Antibody variants against the UPF0342 protein ABC1519

The starting design is an antibody Fv that sits against the helices of ABC1519, a UPF0342 protein from Shouchella clausii. Nothing here is measured: every structure and every effect on binding is predicted.

Target: MSNAYDKAHELKEALAETQEFKSLYDLHRQIDADDIAKKMLENFRKLQLDLQQKQMQGVQISEEEAQQAQQQFELVSQHELISKLMDAEQRLSVIITDLNKIITEPLERIYGEPPQEQ

Starting design: VH: QVQLQQSGPRLVRPSQTLSLTCAISGDSRLFLKGSQSWIRQSPSRGLEWLGRTYYGLLWYNDYAVSVKSRITVNPDTSRNQFTLQLNSVTPEDTALYYCARIEFEVEDGELRQKHYWGQGTLVTVSS VL: QSALTQPASVSGSPGQSITISCTGTSSDIGSSDEVNWYQQHPDKAPKVLLYEVSKRPSGVSSRFSGSKSGNTASLTISGLQAEDQADYHCSSLTSIGKYVFGGGTKLTVL

Here is the predicted structure of the unmutated complex.
Amino acid sequence: MSNAYDKAHELKEALAETQEFKSLYDLHRQIDADDIAKKMLENFRKLQLDLQQKQMQGVQISEEEAQQAQQQFELVSQHELISKLMDAEQRLSVIITDLNKIITEPLERIYGEPPQEQ
Amino acid sequence: QVQLQQSGPRLVRPSQTLSLTCAISGDSRLFLKGSQSWIRQSPSRGLEWLGRTYYGLLWYNDYAVSVKSRITVNPDTSRNQFTLQLNSVTPEDTALYYCARIEFEVEDGELRQKHYWGQGTLVTVSS
Amino acid sequence: QSALTQPASVSGSPGQSITISCTGTSSDIGSSDEVNWYQQHPDKAPKVLLYEVSKRPSGVSSRFSGSKSGNTASLTISGLQAEDQADYHCSSLTSIGKYVFGGGTKLTVL
């Protein structure tokens, strides 16, 4: 009988074979080869991580911070590779969210459904 | 059954702001899993995508260059709706306005899209 | 004017196959994985026929198929039926993350 960690490694390998993962991997490789695109993405990622950390800590994001994020989004979205990367990330995010729901389904039988953001 | 129901004025005077609302009803859907667009249609220009909003870490907007200086698309998650504001309208903004939503869903292990359109609102810009 | 070029009209007889083209730039079509096709009957909202070039939503007949080669996407309708008489629109998510539409094609079933 396989344990849950053996199955998780099989899932990891299956995830790596999805078209959504392969597309994201290839776009990152192309961005890494372009110094300008690489720097633009690094700056945008730093902003994203800072805001994500504030959200996890329950800190409200200010109007000024939201405007700064929108300005950075407009800048990076004009770059073809970064625009495609952002689309690929959104698509992969849907898959990851769905897989997470499958993994946590047994907990819903014990504790009920977790609260959902609407 | 998911439905997009539009509301807003049908007549707007030149130089005013056109405001439309698109309400999403049916099964509960999170804005996190798709994008919400406004599209207009006229005999002279056909279908014209105006802009969208979608959620990443925050709500982001993406607008057509032709209207970027005048348009705002806003989500309202508490009412499960999104709005269009188009400032400084002229008679050339007369059109049939649609809201639309593309929703991502995993079905049978594949990422799929569901597309929904509102019923359309004919907006006339005239004195 | 329209970023994507479609023929203004096409026609066919019942039972025939017809193809509608949608041509753009490499940025608008060539590099796009998000070419969509919509059917619009008079006084109705558009209805998606195909998304991501060739994918059919649930409930759309297999008579509708799509492809892309270079900077041209194509919608093919096989086994043409009277109810297929409508306007057909293509759209694309361009390489800079904006949607664009074609000018539309009026299909007449003879």

The prefixes H: and L: mark the binder's heavy and light chains, each numbered sequentially, and target residues carry no prefix. CDR-H2 lies against Q48, Q52 and F73, while CDR-H3 covers Q90, R91, V94 and I95. L:E34 and L:E52 form salt bridges with R91, and CDR-L3 meets Q78, E80 and S83. This design is the first running best.

1. H:Y60R replaces a CDR-H2 tyrosine resting on A69 and F73. Status of the mutation: predicted affinity retained from the running best, which stays in place. The arginine still meets F73, perhaps enough to offset its nearness to the positively charged R45.

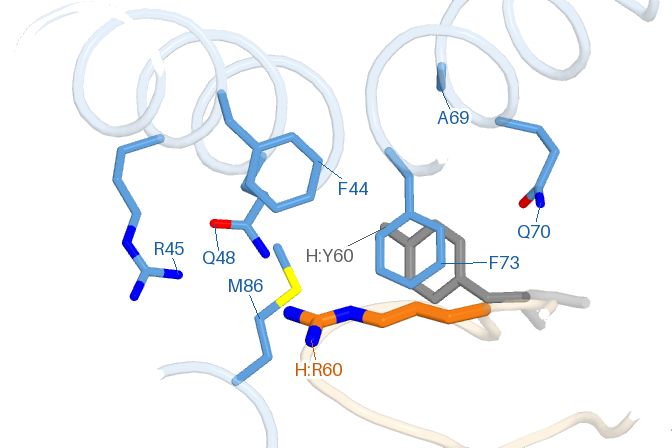
H:Y60R near R45, A69 and F73, with the old side chain gray, the new one orange and target residues blue. In every panel, a dashed line is a polar contact in that particular model; the discussion ignores those that don't recur across predictions.

2. H:L57R changes a leucine lying against Q48 and Q52, and L:E34L changes a glutamate paired with R91 and close to D87. This variant, modelled against the target, shows a large loss in affinity. No reliable pose emerges, so losing the salt bridge is only a possible cause.

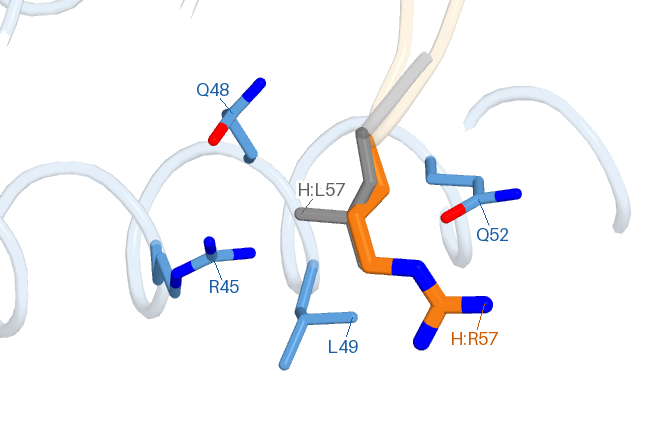
H:L57R near R45, Q48 and Q52, with the old binder overlaid on the new pose.

3. Consider L:L93H, at a CDR-L3 position that only grazes D87: it tends to leave predicted binding alone. Histidine makes equally little contact, suggesting a peripheral site, and is not kept.

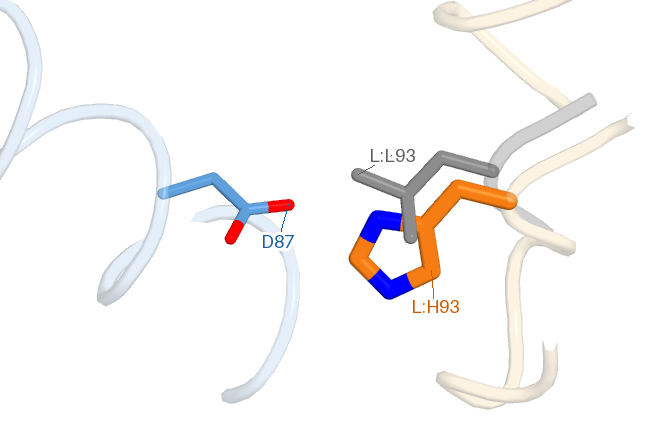
L:L93H beside D87.

4. L:S31E alters a serine whose backbone hydrogen-bonds to K84, and L:I96T alters an isoleucine resting on Q78. The pair is evaluated for its effect on binding, and the computed call is unfavorable. The binder cannot be placed with confidence, so contacts cannot tell us which mutation matters.

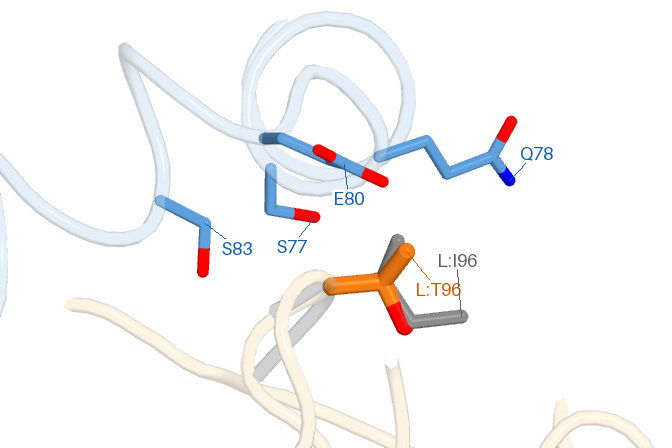
L:I96T with S77, Q78, E80 and S83.

5. H:V106R replaces a CDR-H3 valine touching I95 and D98. Status: predicted affinity improved, making this the running best. Arginine keeps the I95 contact and forms a salt bridge with E20, so its long, charge-tipped chain probably serves both. The pose also shifts: H:K33 pairs with D98, and H:Y54 moves from F73 to Q90.

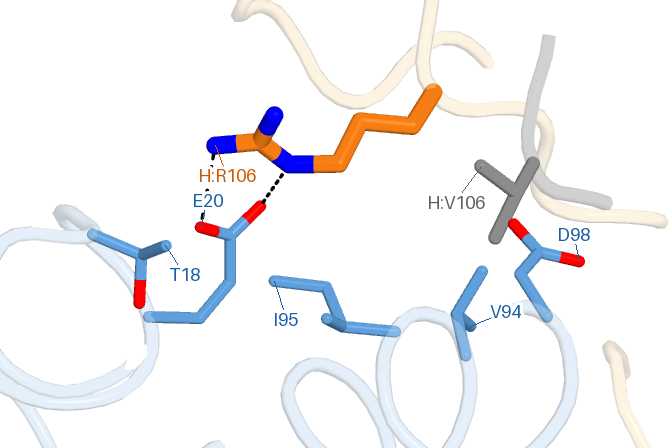
H:V106R with E20, I95 and D98.

6. H:F31N changes a CDR-H1 residue that brushes Q116, while H:Y54F removes the hydroxyl from the tyrosine on Q90. Set against the target, the variant shows a predicted loss in affinity. H:N31 finds no steady partner, and H:F54 lies on F73 in a shifted pose. Reduced packing around Q90 may be the cost, though neither mutation is tested alone.

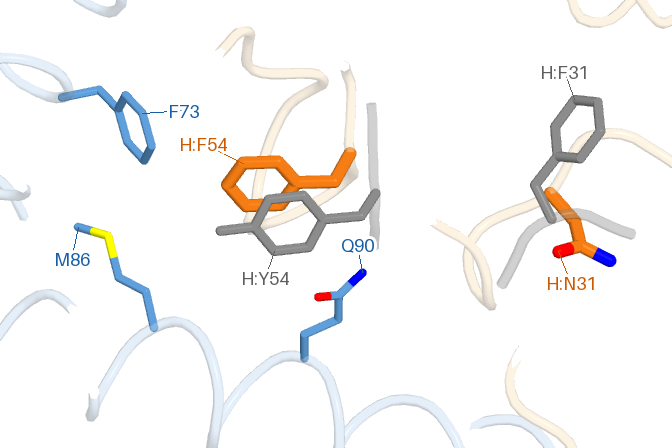
H:Y54F and H:F31N, with F73, M86 and Q90.

7. Consider L:I96N, which replaces the isoleucine against Q78 and tends to worsen predicted binding. Asparagine only skims S77, Q78 and S83. The larger nonpolar side chain probably supplies packing that a short amide cannot.

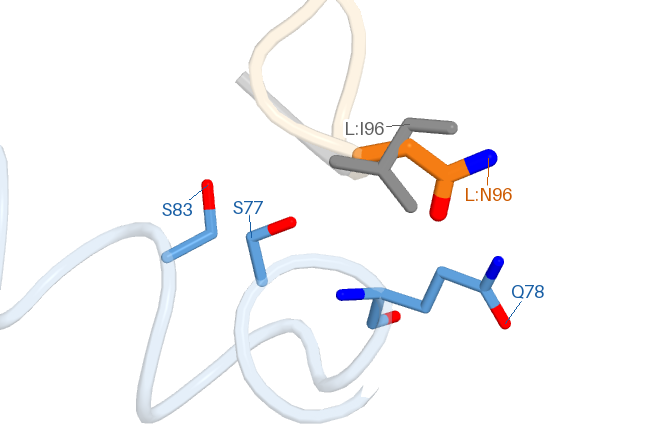
L:I96N beside S77, Q78 and S83.

8. H:Y60R replaces a tyrosine that now touches F44 and F73 and hydrogen-bonds to E89, while L:I96G removes the side chain on Q78. Evaluated for binding, the pair is predicted to be unfavorable. Arginine pairs with E89 but sits near R45, and glycine hardly reaches Q78. Variant 7 suggests that losing the isoleucine contributes.

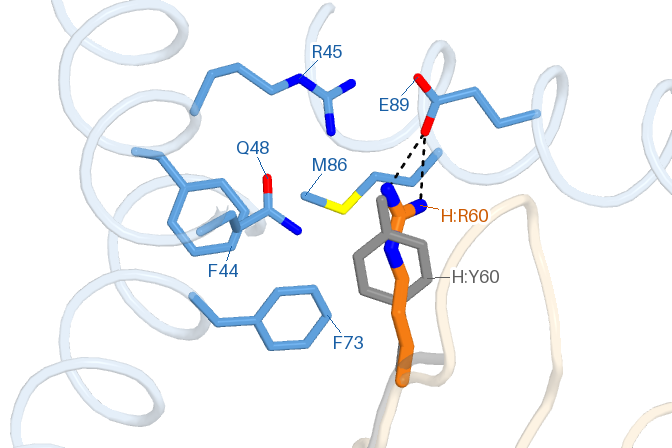
H:Y60R among F44, R45, F73 and E89.

9. H:L111I moves the branch point of a CDR-H3 side chain contacting R91 and V94. Status: computed affinity retained, with the running best unchanged. Although the pose shifts, isoleucine keeps both contacts, so either hydrophobic shape seems to fit.

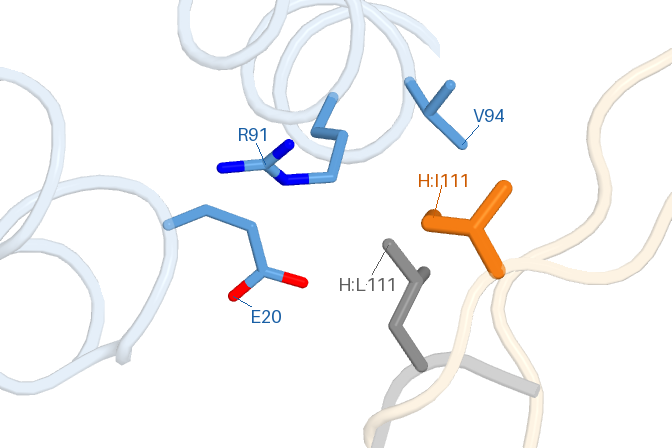
L-to-I mutation H:L111I with E20, R91 and V94.

10. H:N61Y changes a CDR-H2 residue whose backbone hydrogen-bonds to Q70. Modelled against the target, the variant shows essentially no change in affinity and is set aside. The bond persists, presumably because it needs no particular side chain.

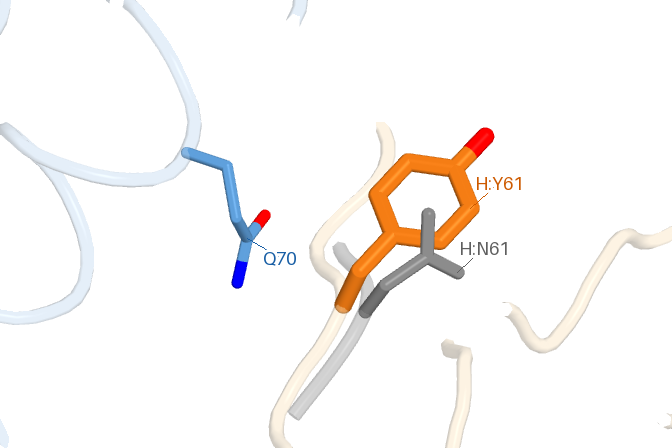
H:N61Y beside Q70.

11. Consider H:L57F, at a leucine now lying on E89 and S93: it tends to improve predicted binding. Phenylalanine keeps those contacts and also reaches L92 and I96, so its broad ring likely buries more hydrophobic surface. It joins H:V106R in the running best.

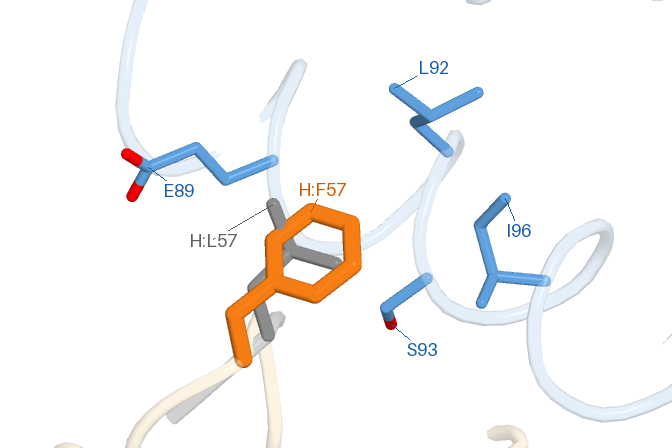
H:L57F with E89, L92, S93 and I96.

12. H:Y54L replaces the tyrosine on Q90, and H:F104E replaces the CDR-H3 ring covering Q90, R91 and V94. The pair is evaluated for binding, and the computed call is strongly unfavorable. There is no dependable pose to inspect, but removing two rings and putting a charge by V94 could plausibly disrupt the central packing.

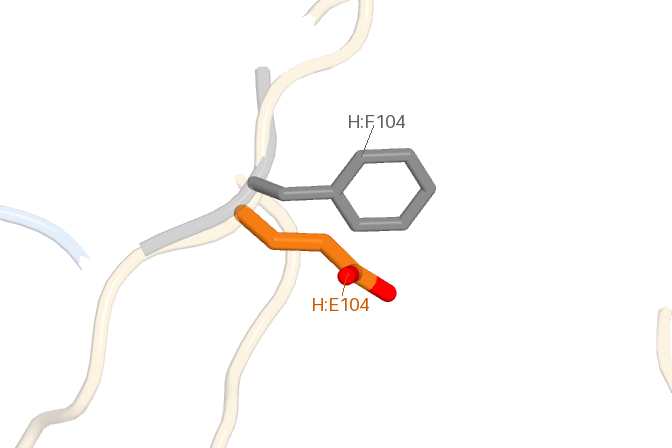
H:F104E, with the old binder overlaid on the new pose and no target residue close enough to draw.

13. H:L58N changes a CDR-H2 leucine touching Q48, and H:L111I again changes the leucine on R91 and V94. Status of the pair: predicted affinity improved over the running best, and both mutations are carried forward. H:N58 hydrogen-bonds to Q52, while H:I111 adds a contact with E20. Since H:L111I alone is neutral in variant 9, the asparagine is the likelier contributor, although the background has since changed.

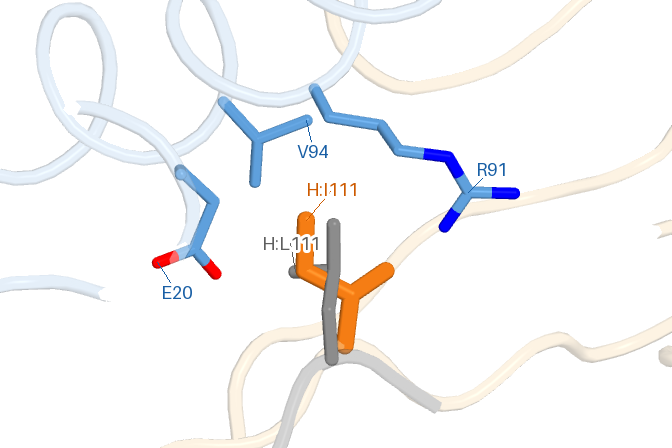
H:L111I beside E20, R91 and V94.

14. H:Y60R replaces a tyrosine nestled against F44, F73 and M86 and hydrogen-bonded to Q48, while H:F104W enlarges the ring on Q90 and V94. This variant, modelled against the target, shows a large loss in affinity. Arginine pairs with E89 but gives up F44 and Q48 and lies near R45, whereas tryptophan keeps both partners. Repulsion or crowding may contribute, but the contacts do not explain so large a drop.

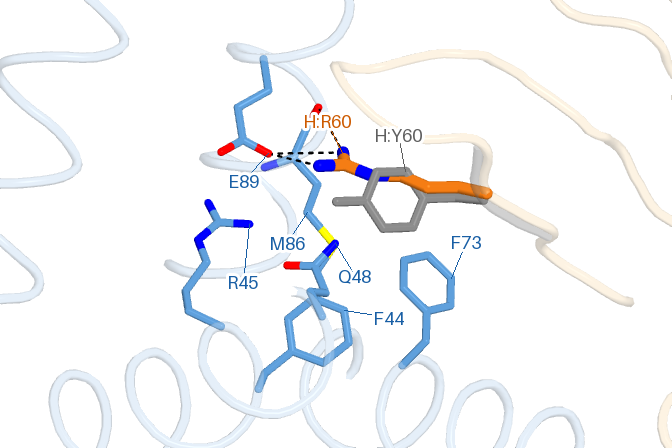
H:Y60R with F44, R45, Q48, F73, M86 and E89.

15. Consider H:R106V, which reverts the arginine contacting E20 and I95 and tends to worsen predicted binding. Valine touches D98 instead, and the salt bridge between L:E34 and R91 also disappears. Together with variant 5, this supports the value of a positive charge that reaches E20.

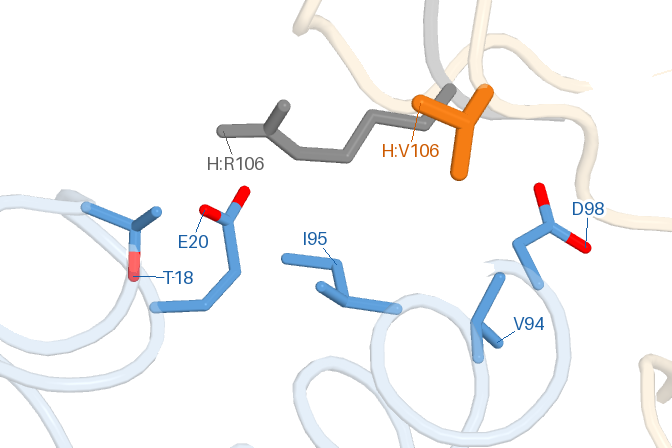
H:R106V with E20, I95 and D98.

16. L:S27K lengthens a CDR-L1 residue that scarcely reaches E80. It is evaluated for binding, and the computed call is neutral, so the running best stands. Lysine does form a salt bridge with E80, but the cost of shedding water and fixing a flexible chain may cancel the benefit.

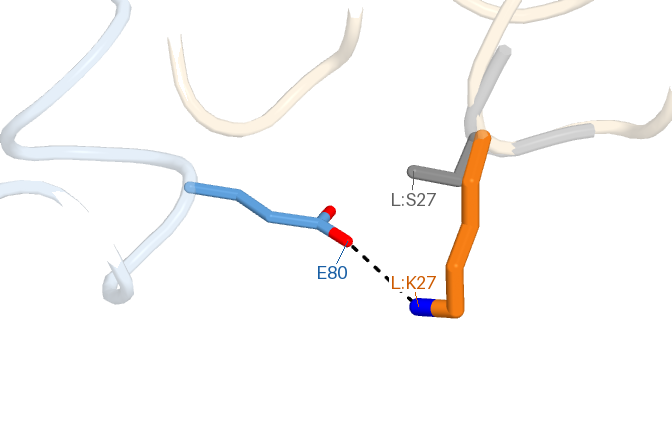
L:S27K beside E80.

17. H:K33P replaces a CDR-H1 lysine that lies along V94 and T97 and pairs with D98, while H:F104L replaces the ring on Q90 and V94. Set against the target, the variant shows a large predicted loss in affinity. Its pose is uncertain. Proline removes a charge and may distort the loop, and leucine offers less surface, but their effects cannot be separated.

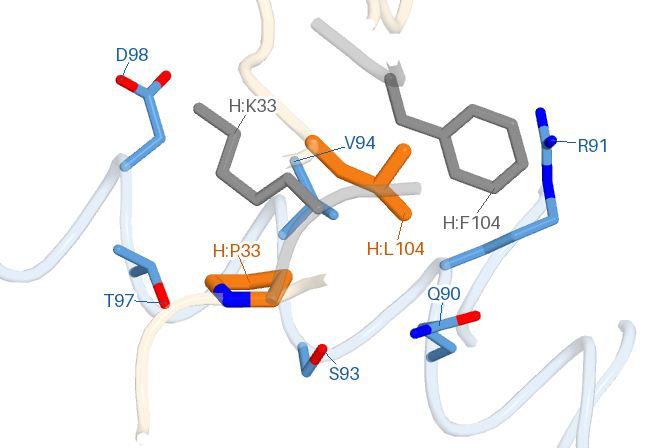
H:K33P and H:F104L near Q90, V94, T97 and D98.

The overall best is variant 13, which carries H:L57F, H:L58N, H:V106R and H:L111I. It is predicted to bind far better than the starting design, and its interface is modelled with confidence.

Final design: VH: QVQLQQSGPRLVRPSQTLSLTCAISGDSRLFLKGSQSWIRQSPSRGLEWLGRTYYGFNWYNDYAVSVKSRITVNPDTSRNQFTLQLNSVTPEDTALYYCARIEFEREDGEIRQKHYWGQGTLVTVSS VL: QSALTQPASVSGSPGQSITISCTGTSSDIGSSDEVNWYQQHPDKAPKVLLYEVSKRPSGVSSRFSGSKSGNTASLTISGLQAEDQADYHCSSLTSIGKYVFGGGTKLTVL

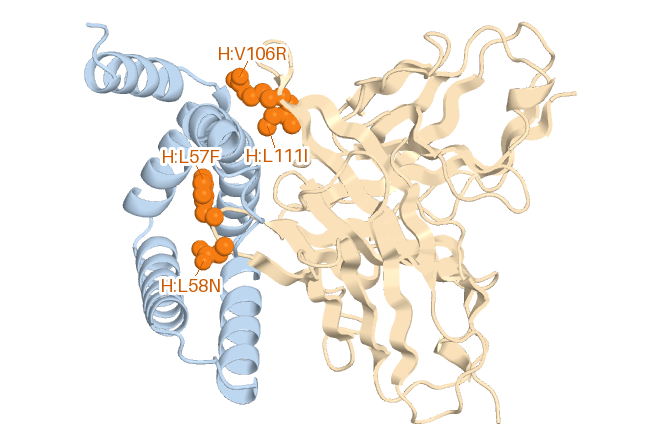
The final complex, with the target pale blue, the binder pale orange and side chains that differ from the start as orange spheres.

What does this target want from a binder? The predictions favor packing along the helix from E89 to D98, flanked by complementary charges. The clearest preferences are a long positive side chain at H:106 for E20, an aromatic ring at H:57 for L92 and I96, and a bulky nonpolar residue at L:96 for Q78. A small polar residue at H:58 probably helps through Q52, while H:111 accepts leucine or isoleucine.

The predictions also favor keeping the rings of H:Y54 and H:F104 around Q90, the tyrosine H:Y60 by F44 and F73, and the charges of H:K33 and L:E34 opposite D98 and R91. That evidence is less direct, because the losses come from paired mutations. Avoid combinations that replace these residues, and avoid shrinking H:R106 or L:I96. Expect little from the changes tried at H:61, L:27 and L:93, where even a new salt bridge leaves predicted affinity about the same.